# Nanobody edits against a sigma-70 family sigma factor

The target was a sigma-70 family RNA polymerase sigma factor, possibly a single domain of it.

Target sequence: MKVYDFTVPELNYFRTYCNFTDEERALFEYRAKNYPLEYCAELMNVSVSTAKRLSRKVNNKIIRVC

Starting nanobody, numbered sequentially along the chain: QVQLVESGGGLVQAGGSLRLSCVVSGSDSRILISGWYRQAPGKQRELVAAITSRGFIEYVDSVKGRFTISKDNAKKTVYLQMNSLKPEDTADYFCNLKFVEDDKNNVWGQGTQVTVSS

Here is the predicted structure of the unmutated complex.
């Protein structure tokens, strides 16, 4: 899913209902800015593998509320 | 190879109604959000209405109570019923799909023109 293509009201809906953990919320907000996942990992001081795992969790929570 | 074909646009007098249709073909991908956007000359494309796969619906404030988004999964069609049309609703209207899969780009239709005269 292309998180950066969601509208502001859609992003607000996800912020409200997805129940993101702090790490998931941080990743979600970076992806909404269209940062590549590898850059997100660098900003968060985590491995790319960890960022990929967090991305799957974020995506699954978004799917659950859609 | 998803394709969207919009139809139902045209010229209508203020206070009139139109129903836009967006027929989806060639998709084996999971649709997350279906939406209608519009673009008036010289302006940015803006959201009009969106419907999620579970049926949650969002409208821009200027169309609430006048427009209704719906879908028919059997016909693979997304609709926008536009009532009480105003000249400020004049725009190109575009159907948009957002997918679950990370490797799937969002898909846009070619657009259908709606012109509302006073």
């Amino acid at each position: 899913m292309k998180v950066y293509d969601f509208t502001v009201p859609e992003l607000n809906y996800f912020r409200t209902y997805c129940n993101f953990t702090d790490e998931e919320r941080a990743l979600f907000e970076y992806r909404a800015k269209n940062y590549p996942l590898e850059y997100c990992a660098e900003l968060m001081n985590v491995s790319v593998s960890t960022a990929k795992r967090l991305s799957r969790k974020v995506n699954n929570k978004i799917i659950r509320v859609c | 190879q998803v394709q969207l074909v919009e139809s139902g646009g045209g010229l209508v007098q203020a206070g009139g109604s139109l129903r836009l249709s967006c027929v989806v073909s060639g998709s084996d991908s999971r649709i997350l959000i279906s939406g209608w956007y519009r673009q008036a000359p010289g302006k940015q494309r803006e959201l009009v209405a969106a419907i999620t796969s579970r049926g949650f619906i969002e409208y821009v404030d200027s169309v609430k109570g006048r427009f209704t988004i719906s879908k028919d999964n059997a016909k693979k069609t997304v609709y926008l019923q536009m009532n009480s049309l105003k000249p400020e609703d004049t725009a190109d209207y575009f159907c948009n799909l957002k997918f679950v899969e990370d490797d799937k780009n969002n898909v846009w239709g070619q657009g259908t023109q709606v012109t509302v005269s006073s």

All structures and effects on binding were computational predictions, not measurements.

## Trial 1: I33L+S53T+R54H

Compared with the starting design, the binder carrying I33L+S53T+R54H showed a loss of predicted affinity. In CDR1, I33 had packed against target F6 and E10. In CDR2, S53 and R54 had hydrogen-bonded to the backbone of target C66, and R54 also to that of target R64. The variant could not be placed reliably, and no single edit could be blamed.

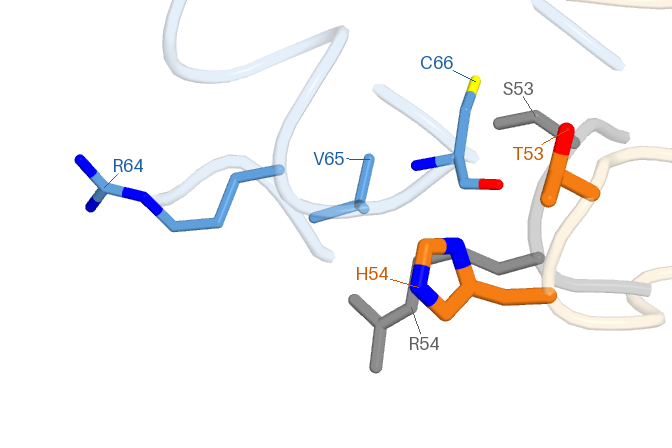
Binder edits R54H and S53T, overlaid on the earlier pose near target R64, V65 and C66, with old side chains gray, new ones orange and target residues blue. Each close-up shows one of several predicted models, with close polar atoms joined by dashes; the text counts only contacts that most of the models share.

## Trial 2: D102Q

For D102Q, predicted binding was about steady. D102, in CDR3, had hydrogen-bonded to target N59 and the backbone of target M1. Glutamine can also form hydrogen bonds, but the variant's pose was too uncertain to show whether it did. The starting design remained the current lead.

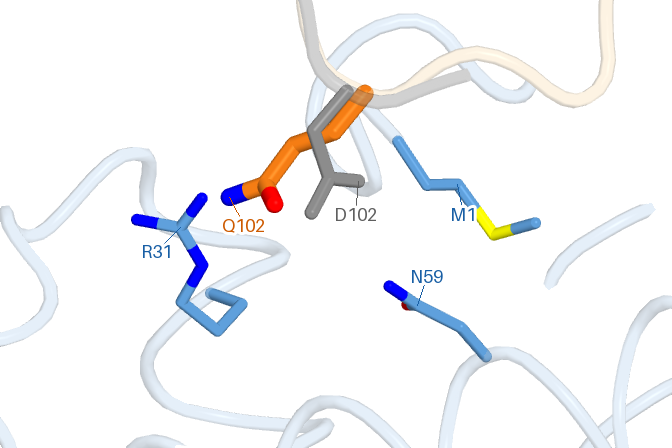
Binder edit D102Q with target M1, R31 and N59.

## Trial 3: L32P+F99H

The pair L32P+F99H hurt predicted binding. L32, in CDR1, had rested against a hydrophobic patch of target M1, F6, I63 and C66, whereas F99, in CDR3, only grazed target M1. No reliable pose emerged. Proline may have distorted CDR1, although its effect was not separated from that of F99H.

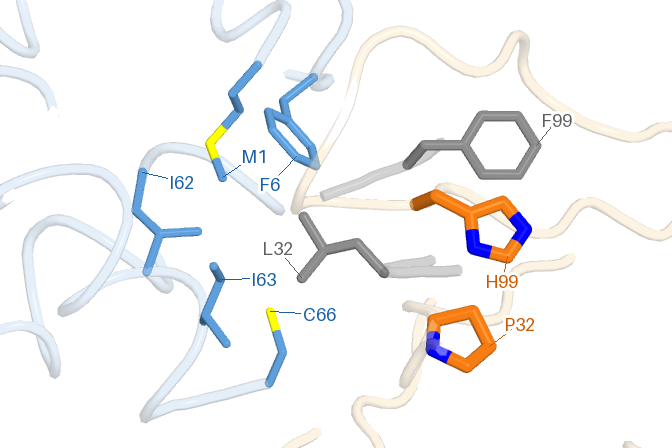
Binder edits L32P and F99H with target M1, F6, I63 and C66.

## Trial 4: L32Y

When L32Y was applied, predicted binding went up, and the variant became the current lead. Y32 retained the packing on target M1, F6 and I63, but not C66, suggesting that the patch could accommodate an aromatic ring. Elsewhere, binder R30 gained a hydrogen bond to target N60 and binder F99 a backbone bond with target M1, while binder S53 lost its bonds to target C66. The benefit may have come partly from these rearrangements.

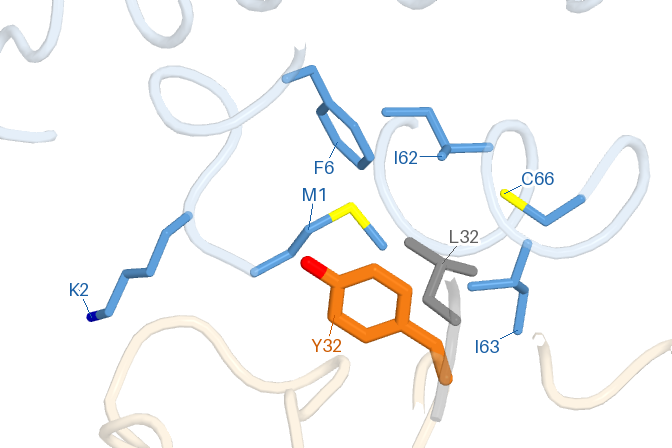
Binder edit L32Y with target M1, F6, I63 and C66.

## Trial 5: V100S

Relative to the current lead, the binder carrying V100S showed a large loss of predicted affinity. V100, in CDR3, had packed on target I63 and bonded through its backbone to target M1 and N59. The variant had no dependable pose. Serine could in principle make the same backbone bonds, so a polar hydroxyl in hydrophobic surroundings was a plausible cause.

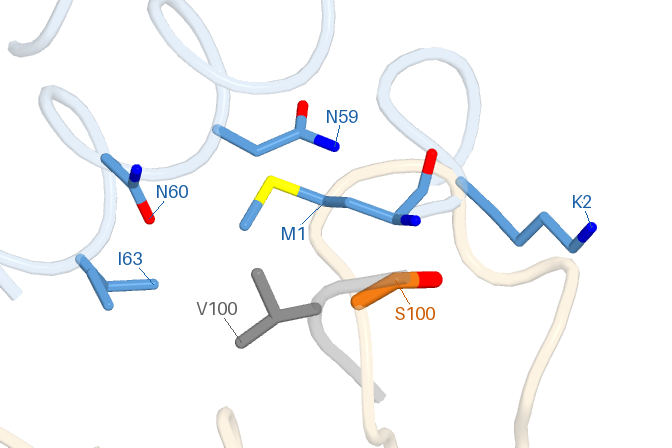
Binder edit V100S, overlaid on the earlier pose near target M1, N59 and I63.

## Trial 6: R54K+E58I+N106Q

For R54K+E58I+N106Q, predicted binding was higher, and all three edits were carried forward. In CDR2, E58 had sat near the like charge of target E10, whereas I58 packed on target P9, E10 and Y13. K54 kept the hydrogen bond to the backbone of target R64 and added a backbone bond with target C66. Position 106, in CDR3, touched the target only lightly before and after.

The pose shifted, bringing framework Y37 and L47 onto target T7 and taking binder Y32 off target M1 and I63. Replacing charge repulsion with packing was a likely contributor, but E58I was not tested alone.

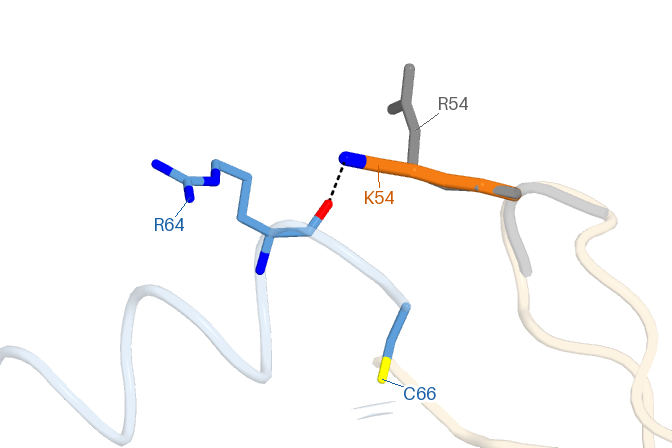
Binder edit R54K near target R64 and C66, with the old binder overlaid on the new pose.

## Trial 7: I31L

The edit I31L helped predicted binding and joined the current lead. In CDR1, I31 had only brushed target I63 and C66, while L31 packed against both. Leucine branches farther from the backbone, which may have suited this surface better. Binder V100 lost its packing on target M1.

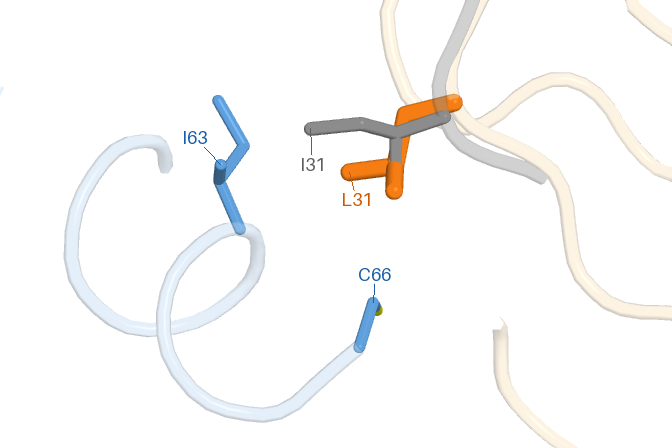
Binder edit I31L with target I63 and C66.

## Trial 8: V100S

When V100S was applied to the updated lead, predicted binding went down sharply. V100 had by then been packing on target C66, and the serine variant again lacked a reliable pose. The same result in two different poses supported a preference for a nonpolar side chain here.

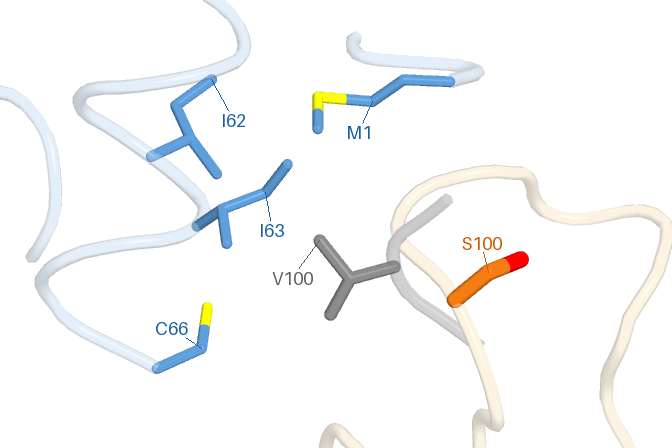
Binder edit V100S, overlaid on the earlier pose near target M1, I63 and C66.

## Trial 9: F56Y+N105D

Compared with the current lead, the binder carrying F56Y+N105D showed a gain in predicted affinity and replaced it. In CDR2, Y56 preserved the aromatic packing on target Y13. In CDR3, N105 had hydrogen-bonded to target D5, whereas D105 formed a salt bridge with target K2. Binder Y37 also gained a hydrogen bond to target E10, and binder I33 gained packing on target F6 and F14. The new charge pair offered a plausible explanation, though neither edit was isolated.

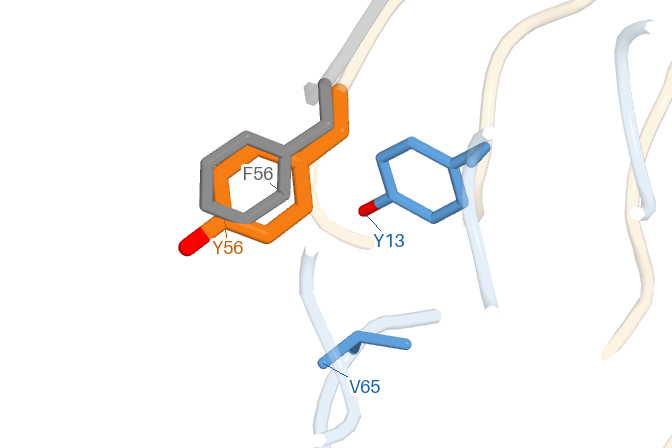
Binder edit F56Y with target Y13 and V65.

## Trial 10: L31F+I33F+S53A

For L31F+I33F+S53A, predicted binding was lower. F33 added target E10 and Y13 to the F6, F14 and C66 contacts of I33. However, F31 lost the light touch of L31 on target I63, and position 53 remained marginal. Binder I58 left target P9, and binder K98 and D103 lost hydrogen bonds to target D5 and K2, respectively. The bulkier CDR1 may have gained local packing at the expense of the wider fit.

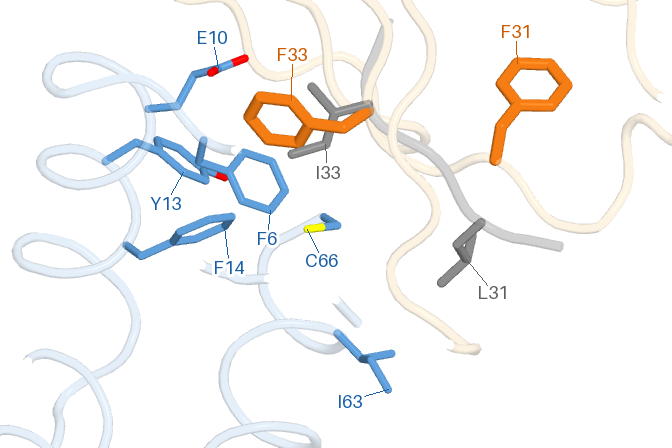
Binder edits I33F and L31F with target F6, E10, Y13, F14, I63 and C66.

## Trial 11: I33R+F99W+D105Y

The combination I33R+F99W+D105Y hurt predicted binding severely, and no pose could be trusted. It put a charge where binder I33 had packed on target F6, F14 and C66, enlarged the peripheral binder F99, and removed the acid paired with target K2. Any of these could have contributed.

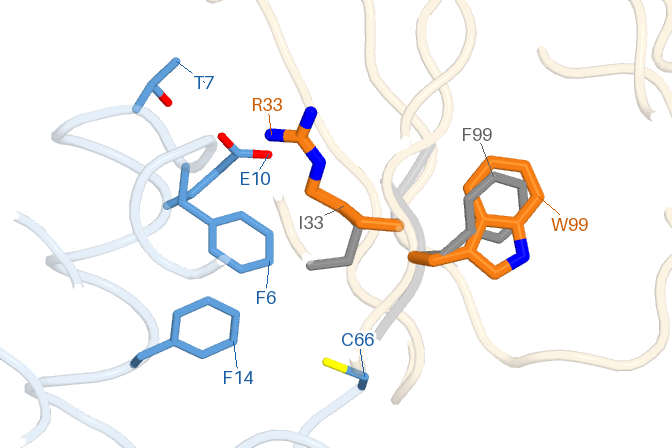
Binder edits I33R and F99W, overlaid on the earlier pose near target F6, F14 and C66.

## Trial 12: D103W

When D103W was applied, predicted binding fell steeply. D103, in CDR3, had hydrogen-bonded to the backbone of target M1 and, through its own backbone, to target K2. The variant's placement was uncertain. A bulky indole in place of a small acid probably disrupted this polar fit at the target's N-terminus.

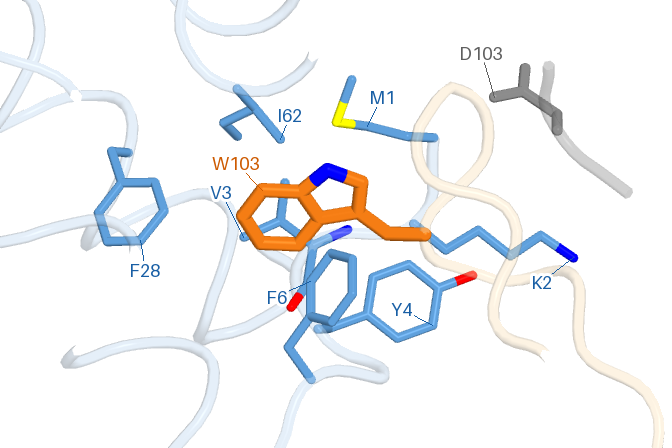
Binder edit D103W, overlaid on the earlier pose near target M1, K2, Y4 and F6.

## Trial 13: L31F+S53Q+K98W

Against the current lead, the binder carrying L31F+S53Q+K98W showed a large loss of predicted affinity. L31 and S53 had contacted the target only lightly. K98, in CDR3, had formed a salt bridge with target E10, hydrogen-bonded to the backbone of target D5 and packed on target D5 and F6. Its loss was the likeliest cause, but the combined edits and lack of a reliable pose left this open.

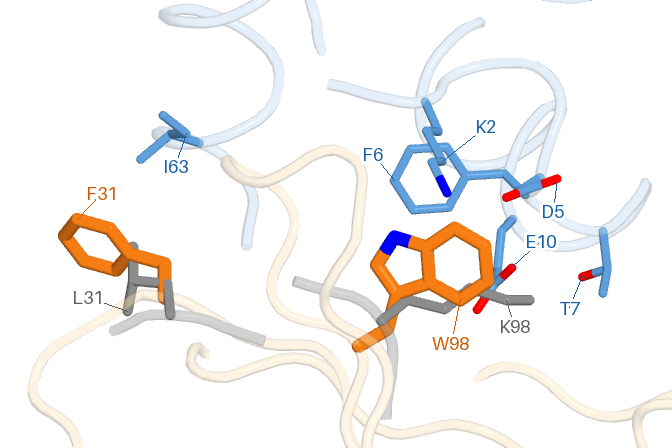
Binder edits K98W and L31F with target D5, F6, E10 and I63.

## Trial 14: Y32L+S53R+V100A

For Y32L+S53R+V100A, predicted binding was higher, and the variant became the current lead. Y32 no longer had a consistent contact, whereas the restored L32 packed on target M1, I63 and C66. R53, like S53, only grazed target C66. V100 had packed on target M1 and C66, while A100 packed on target I63 and formed a backbone bond with target M1, as did binder E101.

Credit could not be divided among the edits. The tolerance of alanine nonetheless suggested that serine's polarity, more than its size, had been the problem at position 100.

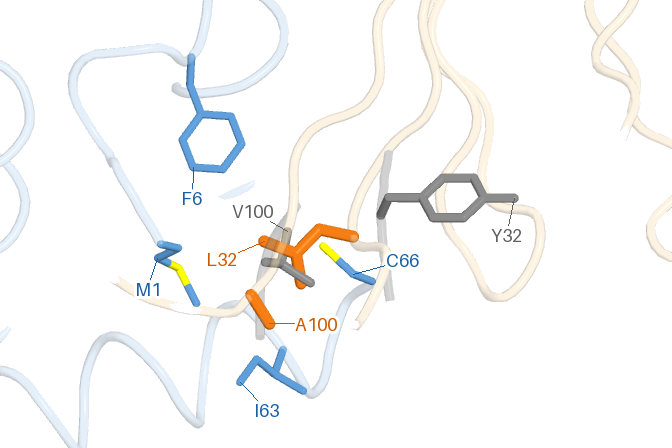
Binder edits V100A and Y32L with target M1, F6, I63 and C66.

## Trial 15: L32D

The edit L32D greatly hurt predicted binding. L32 had covered target M1, I63 and C66, and the variant had no dependable pose. Aspartate is close to leucine in size, so the cost of placing a charge against this hydrophobic patch was the probable cause.

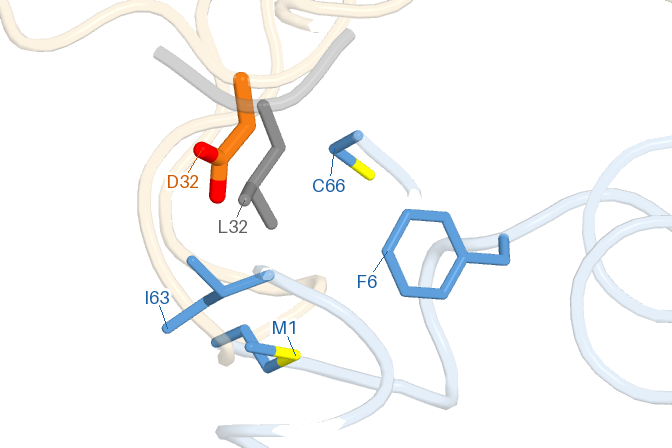
Binder edit L32D, overlaid on the earlier pose near target M1, F6, I63 and C66.

## Trial 16: K98Q+D105Y

When K98Q+D105Y was applied, predicted binding dropped sharply. Q98 lost the salt bridge with target E10 and only skimmed target F6 and E10. Y105 lost the bridge with target K2 and made no stable contact. The pose shifted, and binder A100 and E101 lost their backbone bonds with target M1. The two charge pairs may together have held CDR3 in place.

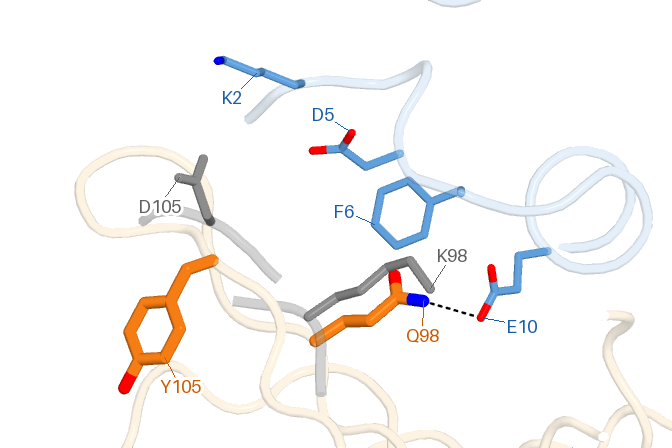
Binder edits K98Q and D105Y with target K2, D5, F6 and E10.

## The best design and the target's preferences

The best design came from trial 14 and carried I31L+S53R+R54K+F56Y+E58I+V100A+N105D+N106Q. Its interface was modelled with confidence, and its predicted binding was far better than that of the starting design.

Final sequence: QVQLVESGGGLVQAGGSLRLSCVVSGSDSRLLISGWYRQAPGKQRELVAAITRKGYIIYVDSVKGRFTISKDNAKKTVYLQMNSLKPEDTADYFCNLKFAEDDKDQVWGQGTQVTVSS

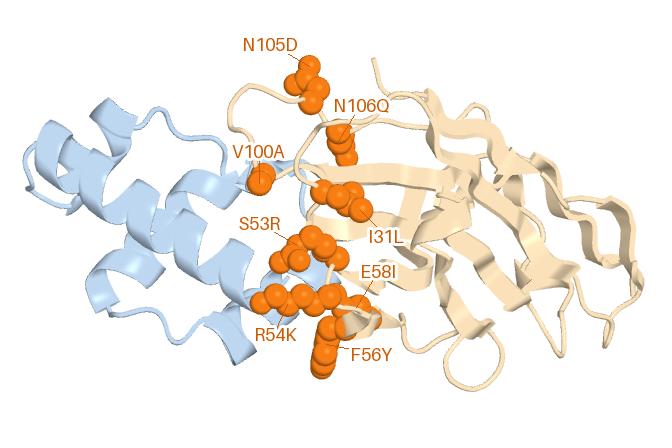
The whole final complex, with the target pale blue, the binder pale orange and side chains that differ from the start as orange spheres.

The predictions favored nonpolar side chains at binder positions 32, 33 and 100, around target M1, I63 and C66. Leucine or tyrosine suited position 32, depending on the pose, and valine or alanine suited position 100. Leucine was preferred to isoleucine at position 31. In CDR2, the best design set Y56 against target Y13 and Y17, I58 against target E10 and Y13, and K54 against the backbone of target R64 and C66. Framework Y37 and L47 extended the interface over target T7 and E10.

In CDR3, the predictions favored complementary charges, with binder K98 facing target E10 and binder D105 facing target K2, alongside hydrogen bonds from binder residues 100 to 102 to the backbone of target M1. Single edits argued against aspartate at binder position 32, serine at 100 and tryptophan at 103. Combined edits argued, less directly, against an acid at 58, bulky or charged replacements at 33, phenylalanine at 31 and the loss of either salt bridge.